# Substitutions in a minibinder against a DUF7768 protein

The target is a DUF7768 domain-containing protein from Eubacteriales.

Target sequence: MKRVYICAPLSDNPNQDVIEAVRFGEYAMKECCAAPVVPHFHILMVNPKNDKETEQRKLANFSFLWMVDELWVFGDSWTDEMMEEISRAEMLKIPIKYHSDNKVKSILKKYGGILNEQCYK

Starting binder: RELTLEEILAMARQLNRAAKTADDPDERRIARRLAKEFTRIYVAIKENGSVPPRILRRAEREYRRFYDRVLRRLQ

Backbone model:
Amino acid sequence: MKRVYICAPLSDNPNQDVIEAVRFGEYAMKECCAAPVVPHFHILMVNPKNDKETEQRKLANFSFLWMVDELWVFGDSWTDEMMEEISRAEMLKIPIKYHSDNKVKSILKKYGGILNEQCYK
Amino acid sequence: RELTLEEILAMARQLNRAAKTADDPDERRIARRLAKEFTRIYVAIKENGSVPPRILRRAEREYRRFYDRVLRRLQ
């Protein structure tokens, strides 16, 4: 089973970003027979208002990158952290798979990550 | 002369920063759209080896117009 690092936004809306990262992990597991590493869960282990703890989280995320078989990038809106992960994967010769905004929208619609309560009402 | 992949990524990063920090909401929106365009160009080159030259030239013109607009507003 291929191990894949989920490279996706973790920025201004951390709760929604974690939910979406889980859906990308579901896609990897259920449709691609891949074992997802979802580093977004590390946000639950730090105080996001603390700059030093945030840097430790980023280092922790990077420490798993060389242990995966592929980097899977989701979306066309790349944060600085995502761009750094992409650059590091290239340095480590880790294959990168890109998923466009259209693919992301399809994944989130199928696994329910993007539809909100406003459309329900 | 052609932009390198590193230059394309750097331009996307610069636009992404403008999207977060510009005082003008229209500038933030335009910067966000352009950042996505440069990201898509980066991916297309990585996956297909190239992009149609018209797409890259258009993106370069839009990049220049955006920063020319910013400079004029600040005067």
């Amino acid at each position: 089973m291929k191990r894949v690092y989920i490279c996706a936004p973790l920025s201004d809306n951390p709760n929604q970003d974690v939910i979406e990262a889980v859906r990308f992990g579901e896609y990897a597991m259920k449709e691609c027979c891949a074992a997802p590493v979802v580093p977004h869960f590390h946000i639950l282990m730090v105080n996001p208002k603390n700059d030093k703890e945030t840097e430790q989280r980023k280092l922790a995320n990077f420490s798993f990158l060389w242990m995966v078989d592929e980097l899977w990038v989701f979306g066309d809106s790349w944060t600085d952290e995502m761009m750094e992960e992409i650059s590091r994967a290239e340095m480590l010769k880790i294959p990168i798979k890109y998923h466009s905004d259209n693919k992301v929208k399809s994944i989130l619609k199928k696994y329910g990550g993007i539809l909100n309560e406003q459309c329900y009402k | 002369r052609e932009l390198t992949l590193e230059e394309i990524l750097a331009m996307a990063r610069q636009l992404n920063r403008a999207a977060k920090t510009a005082d003008d909401p229209d500038e933030r929106r335009i910067a966000r759209r352009l950042a996505k365009e440069f990201t898509r160009i980066y991916v297309a080159i990585k996956e297909n080896g190239s992009v149609p030259p018209r797409i890259l030239r258009r993106a370069e013109r839009e990049y220049r117009r955006f920063y020319d607009r910013v400079l004029r507003r600040l005067q």

Every structure and binding verdict here comes from computation rather than experiment.

## T39S

In the model, does T39S tighten or loosen the complex?

Result: It tightens the modelled complex and becomes the running best. In the binder's second helix, T39 rests against target D76 and W78. S39 keeps the W78 contact and hydrogen-bonds to the D76 backbone, perhaps because losing a methyl group lets the hydroxyl approach. Binder R13 and N16 also gain hydrogen bonds, although R17 loses its salt bridge to target D80.

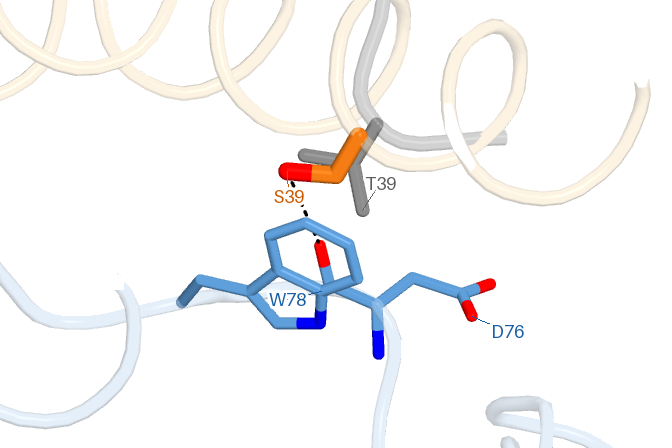
T39S beside target D76 and W78, with the old side chain gray, the new one orange and target residues blue. Dashes in these pictures mark polar contacts in a single prediction; some don't hold up in repeat predictions, and the text doesn't count them.

## K46I

Is K46I a predicted improvement over the running best?

Result: No, it is a large step backward. Binder K46, in the second helix, forms a salt bridge with target E90. Isoleucine touches target Y98 instead, which apparently cannot replace the charge pair, even with binder Y42 now hydrogen-bonding to E90.

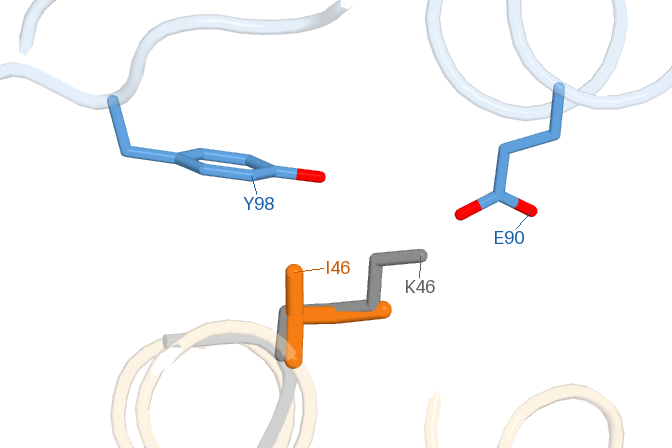
K46I with target E90 and Y98.

## A35H

A colleague expects A35H to bind more poorly than the running best. Does the model agree?

Result: No, predicted binding is stronger, and A35H is carried forward. Alanine at this second-helix position makes no steady contact. Histidine reaches target S77, W78 and M83 and hydrogen-bonds to the W78 backbone, so it seems to fill unused space with a suitably polar ring.

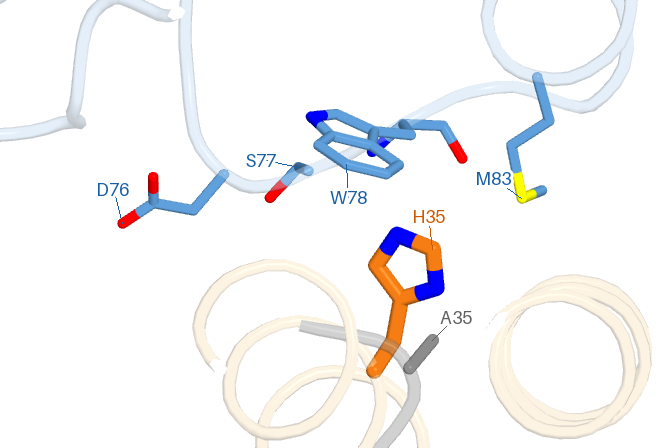
A35H with target D76, S77, W78 and M83.

## E2P/R13L/D23P

Does E2P/R13L/D23P give the target a stronger predicted partner?

Result: No, an equivalent one, so the running best stands. Binder loop positions 2 and 23 have no steady target contact before or after. In the first helix, L13 gives up arginine's hydrogen bond to target S87 but lies against D80 and M83, which may compensate.

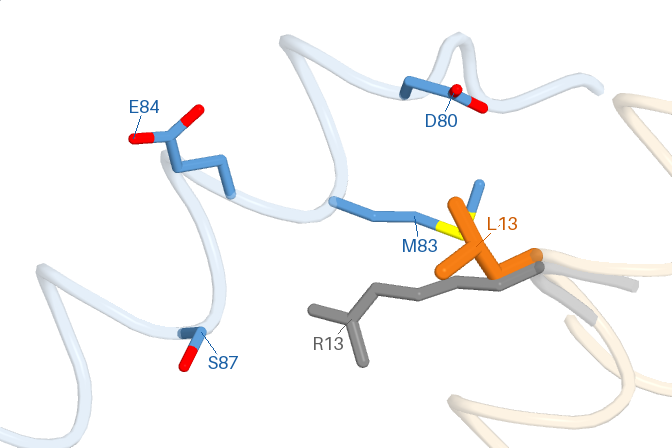
R13L with target D80, M83, E84 and S87.

## N16T

Is N16T expected to bind better or worse than the running best?

Result: Neither, it is about the same and is not kept at this point. Binder N16, in the first helix, hydrogen-bonds to target D80, whereas threonine bonds to the W78 backbone. Both touch target M83, and the trade looks even.

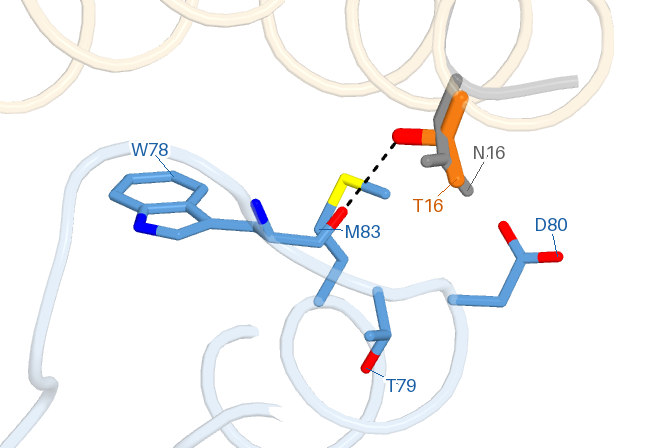
N16T with target W78, T79, D80 and M83.

## K46N

Going by predicted binding, would I regret ordering K46N?

Result: Probably, as predicted binding gets much worse. Shorter and uncharged, asparagine only grazes target E90 and Y98, and the salt bridge is gone. Polarity alone does not appear to be enough here.

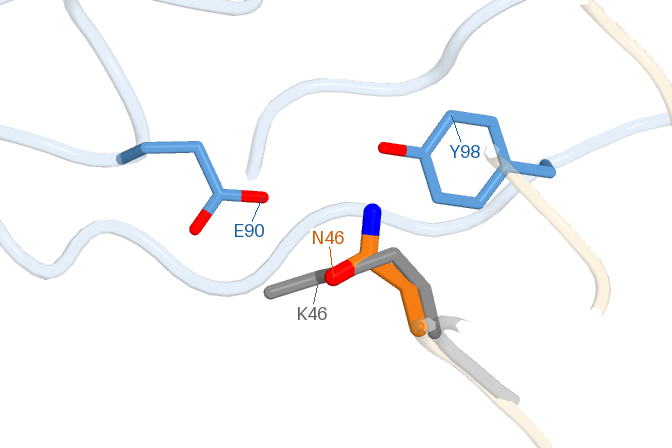
K46N with target E90 and Y98.

## H35W

Does H35W tighten or loosen the modelled complex?

Result: It loosens the modelled complex greatly. Tryptophan keeps histidine's contacts with target S77 and W78, including the backbone hydrogen bond, but loses M83. The larger ring may fit poorly, though the contacts do not explain so large a drop. Binder K20 loses a salt bridge to target D80, but it does so in neutral mutants too.

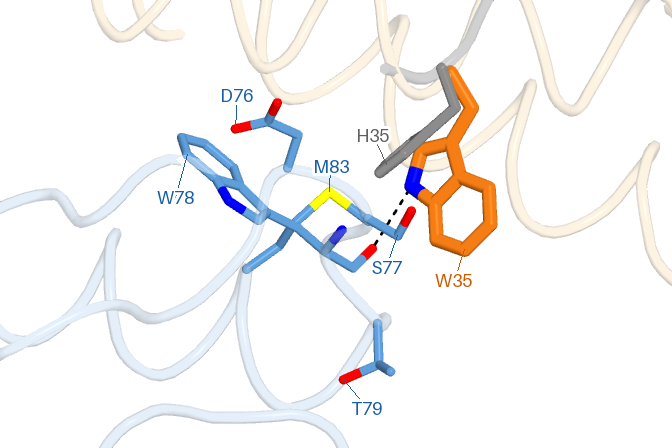
H35W with target D76, S77, W78, T79 and M83.

## R13E

Does the model rate R13E an improvement over the running best?

Result: No, it is a step backward. Glutamate still touches target M83, but loses the S87 hydrogen bond and brings a negative charge near D80. Since the mutant carrying L13 loses that bond without harm, repulsion is the likelier cause.

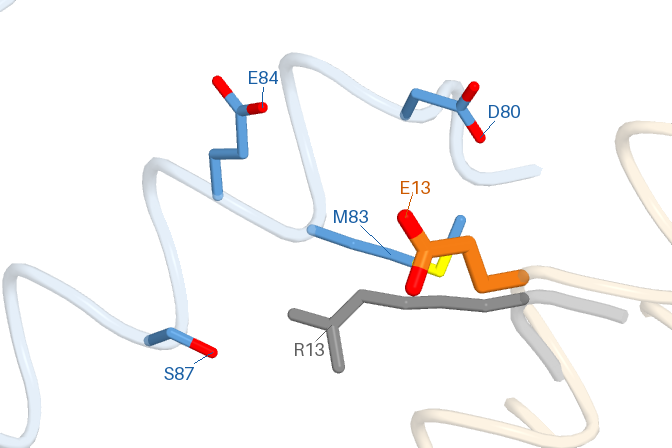
R13E with target D80, M83, E84 and S87.

## L9W/N16T/R32K

Is it true that L9W/N16T/R32K is predicted to bind more poorly than the running best?

Result: No, it is predicted to bind more strongly, and all three substitutions are carried forward. In the first helix, W9 extends leucine's contacts with target W78 and M83 to I86. T16 bonds to the W78 backbone in place of D80, while position 32, in the second helix, still has no steady contact. Binder R13 gains salt bridges to target D80 and E84. Broader hydrophobic contact is a plausible contributor, but no mutant isolates L9W.

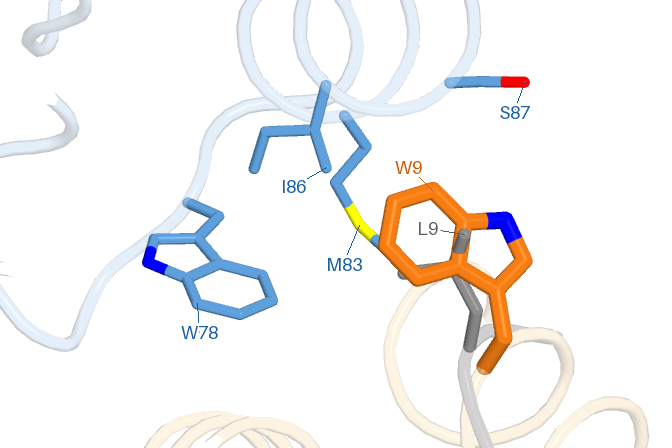
L9W with target W78, M83, I86 and S87.

## R13D/K46N/E47A

Does R13D/K46N/E47A make a stronger partner in the model?

Result: No, a far weaker one in the model, with no reliable placement on the target. The substitutions remove the side chains that pair with target D80, E84 and E90, along with binder E47, which only brushes target Y98. K46N is already damaging alone, and an aspartate near D80 may add repulsion.

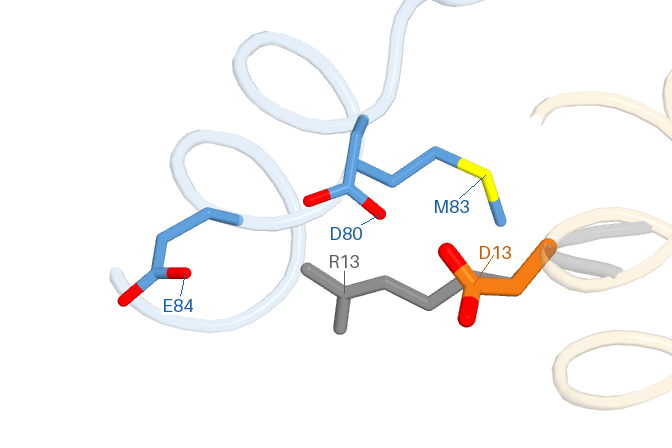
R13D with target D80, M83 and E84, the mutant being laid onto the earlier design's pose.

## K32M

Should I expect K32M to bind better or worse than the running best?

Result: Neither, predicted binding is about the same, so K32 stays. Methionine touches target S77, where lysine has no steady contact, but this apparently adds little.

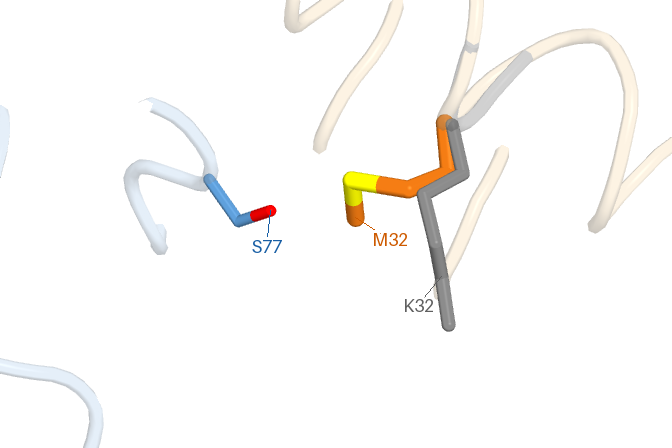
K32M with target S77.

## R13Y

Is R13Y an order I would regret, judging by the prediction?

Result: Not really, as predicted binding is essentially unchanged, and R13 stays. Tyrosine gives up the salt bridges to target D80 and E84 but lies against D80 and M83, while binder T16 and R17 also settle against D80. Packing seems able to stand in for positive charge here.

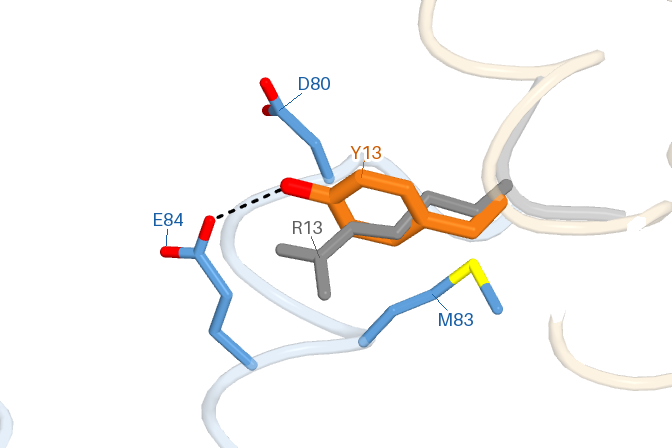
R13Y with target D80, M83 and E84.

## T16L

In the model, does T16L tighten or loosen the complex?

Result: It loosens the modelled complex. Leucine touches target T79 and D80, but its side chain cannot hydrogen-bond, and the link to the W78 backbone goes. Binder R13 and R17 each lose a salt bridge, although K20 gains one. As asparagine and threonine both serve, this position seems to prefer a compact polar residue.

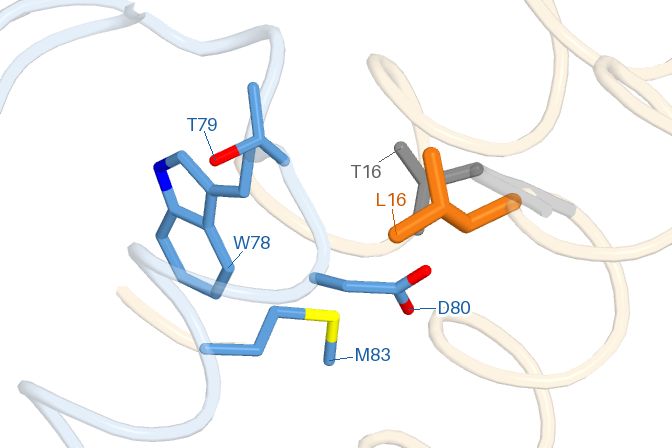
T16L with target W78, T79, D80 and M83.

## K20H

Is K20H a computed improvement over the running best?

Result: No, it is on par and is not kept. Binder K20, in the first helix, only skims target D12. Histidine is just as marginal against target S11, D12 and T79, suggesting that this position contributes little.

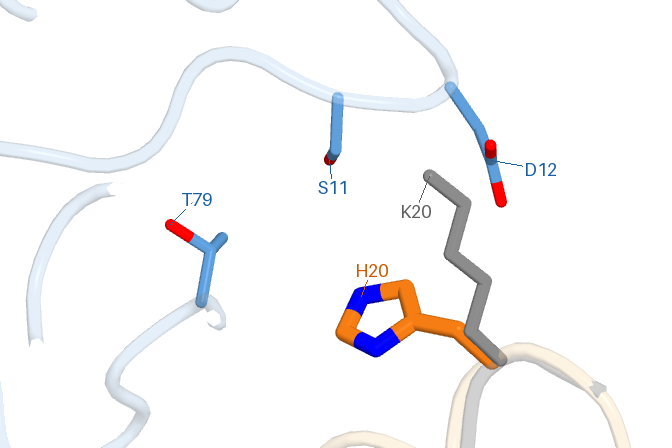
K20H with target S11, D12 and T79.

## R40H

My colleague thinks R40H weakens binding. Does the prediction bear that out?

Result: No, predicted binding is comparable, and R40 stays. In the second helix, arginine lies against target D76 and forms a salt bridge with it. Histidine keeps the contact and offers a hydrogen bond, which appears sufficient.

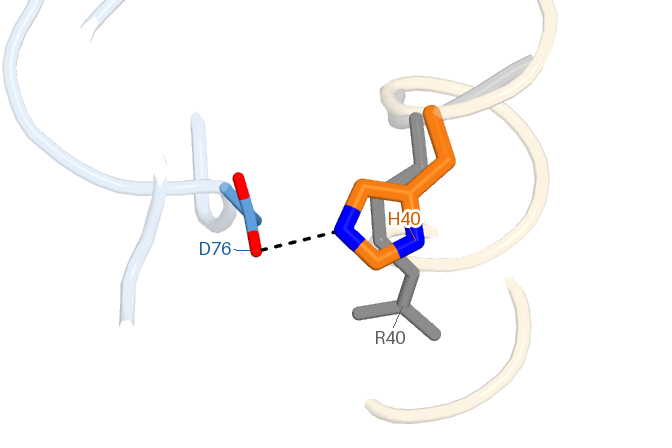
R40H with target D76.

## W9I/S39M/K46Y

Is W9I/S39M/K46Y computed to be a stronger partner than the running best?

Result: No, a much weaker one. I9 keeps target W78 and M83 but loses I86. M39 touches target D76 and W78 without serine's hydrogen bond, and Y46 trades the E90 salt bridge for contact with target I96 and Y98. The blame cannot be divided, though the loss echoes the earlier replacements of binder K46.

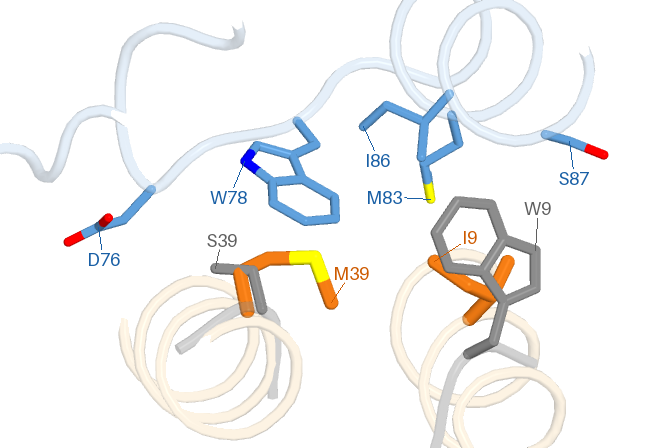
W9I and S39M with target D76, W78, M83, I86 and S87.

## F38L/S39P/K46E

Does F38L/S39P/K46E bind better or worse in the model?

Result: Worse, as predicted binding drops sharply and the complex cannot be placed with confidence. Binder F38, in the second helix, has no steady target contact to lose. Proline removes the hydroxyl at 39 and may distort the helix, while glutamate reverses the charge that pairs with target E90. This mutant cannot separate those effects.

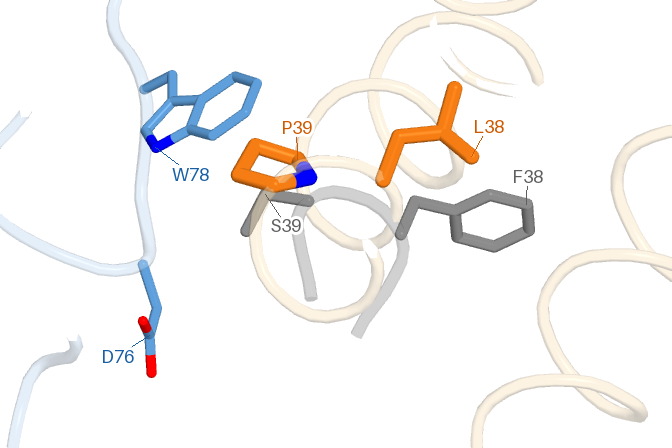
S39P and F38L with target D76 and W78.

## R13V/S39L/R40K

On predicted binding, would I regret choosing R13V/S39L/R40K?

Result: Probably, as predicted binding is far worse and the model finds no dependable arrangement. The replaced residues engage target D80, E84 and M83 from the first helix, and D76 and W78 from the second. Binder positions 13 and 40 tolerate some other substitutions, so crowding by L39 is a suspect, though it is not tested alone.

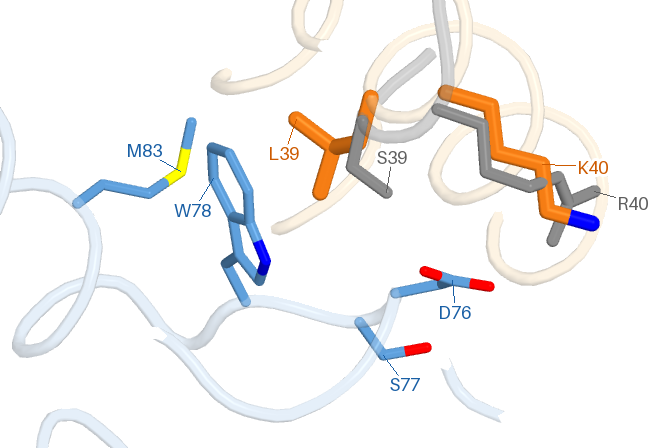
S39L and R40K with target D76, S77, W78 and M83.

## K46E

Does K46E by itself tighten or loosen the modelled complex?

Result: It loosens the modelled complex greatly. The salt bridge to target E90 disappears, and glutamate, probably repelled, makes no steady contact. Binder R13 also loses its bonds to target E84 and the D80 backbone. This substitution could account for much of the loss in F38L/S39P/K46E.

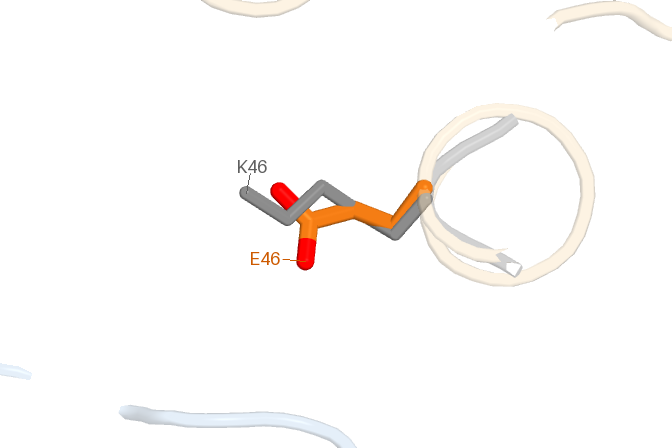
K46E, with the old binder laid onto the new pose and no target residue close enough to draw.

## The final design

The best design overall is L9W/N16T/R32K/A35H/T39S. It is predicted to bind far better than the starting binder, with a confidently modelled interface.

Final binder: RELTLEEIWAMARQLTRAAKTADDPDERRIAKRLHKEFSRIYVAIKENGSVPPRILRRAEREYRRFYDRVLRRLQ

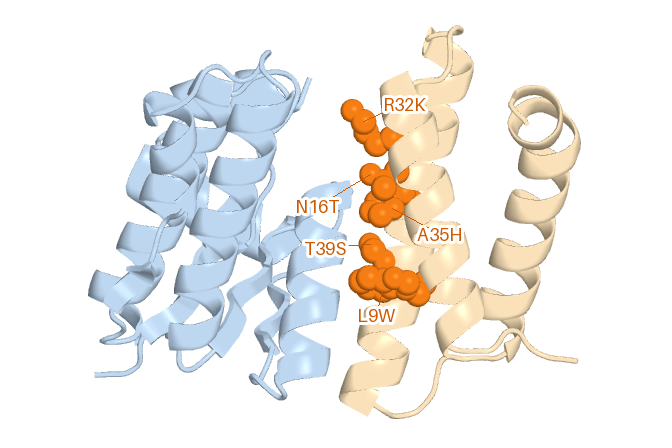
The whole final complex, with the target pale blue, the binder pale orange and side chains that differ from the start as orange spheres.

## What this target wants

The predictions favor a binder that surrounds target W78 and answers the acidic residues nearby. Binder W9, H35, S39, Y42 and V43 all lie against W78, and W9 also covers target M83 and I86, though its separate benefit is untested. Hydrogen bonds to the target backbone recur: serine at 39 does better than threonine, and histidine at 35 does better than alanine or tryptophan. Position 16 favors threonine or asparagine over leucine.

The clearest preference is lysine at binder position 46, facing target E90, since every mutant replacing it is predicted to bind far worse. Position 13, near target D80 and M83, accepts arginine, tyrosine and apparently leucine. Position 40 accepts arginine or histidine against target D76. Binder R17 and K36 add salt bridges to target D80 and D101 but are never varied, and the changes tried at 20 and 32 matter little.

The predictions argue against losing K46, placing an acid at 13, or putting tryptophan at 35 or leucine at 16. Methionine, leucine and proline at 39 also warrant caution, although each appears only alongside other substitutions.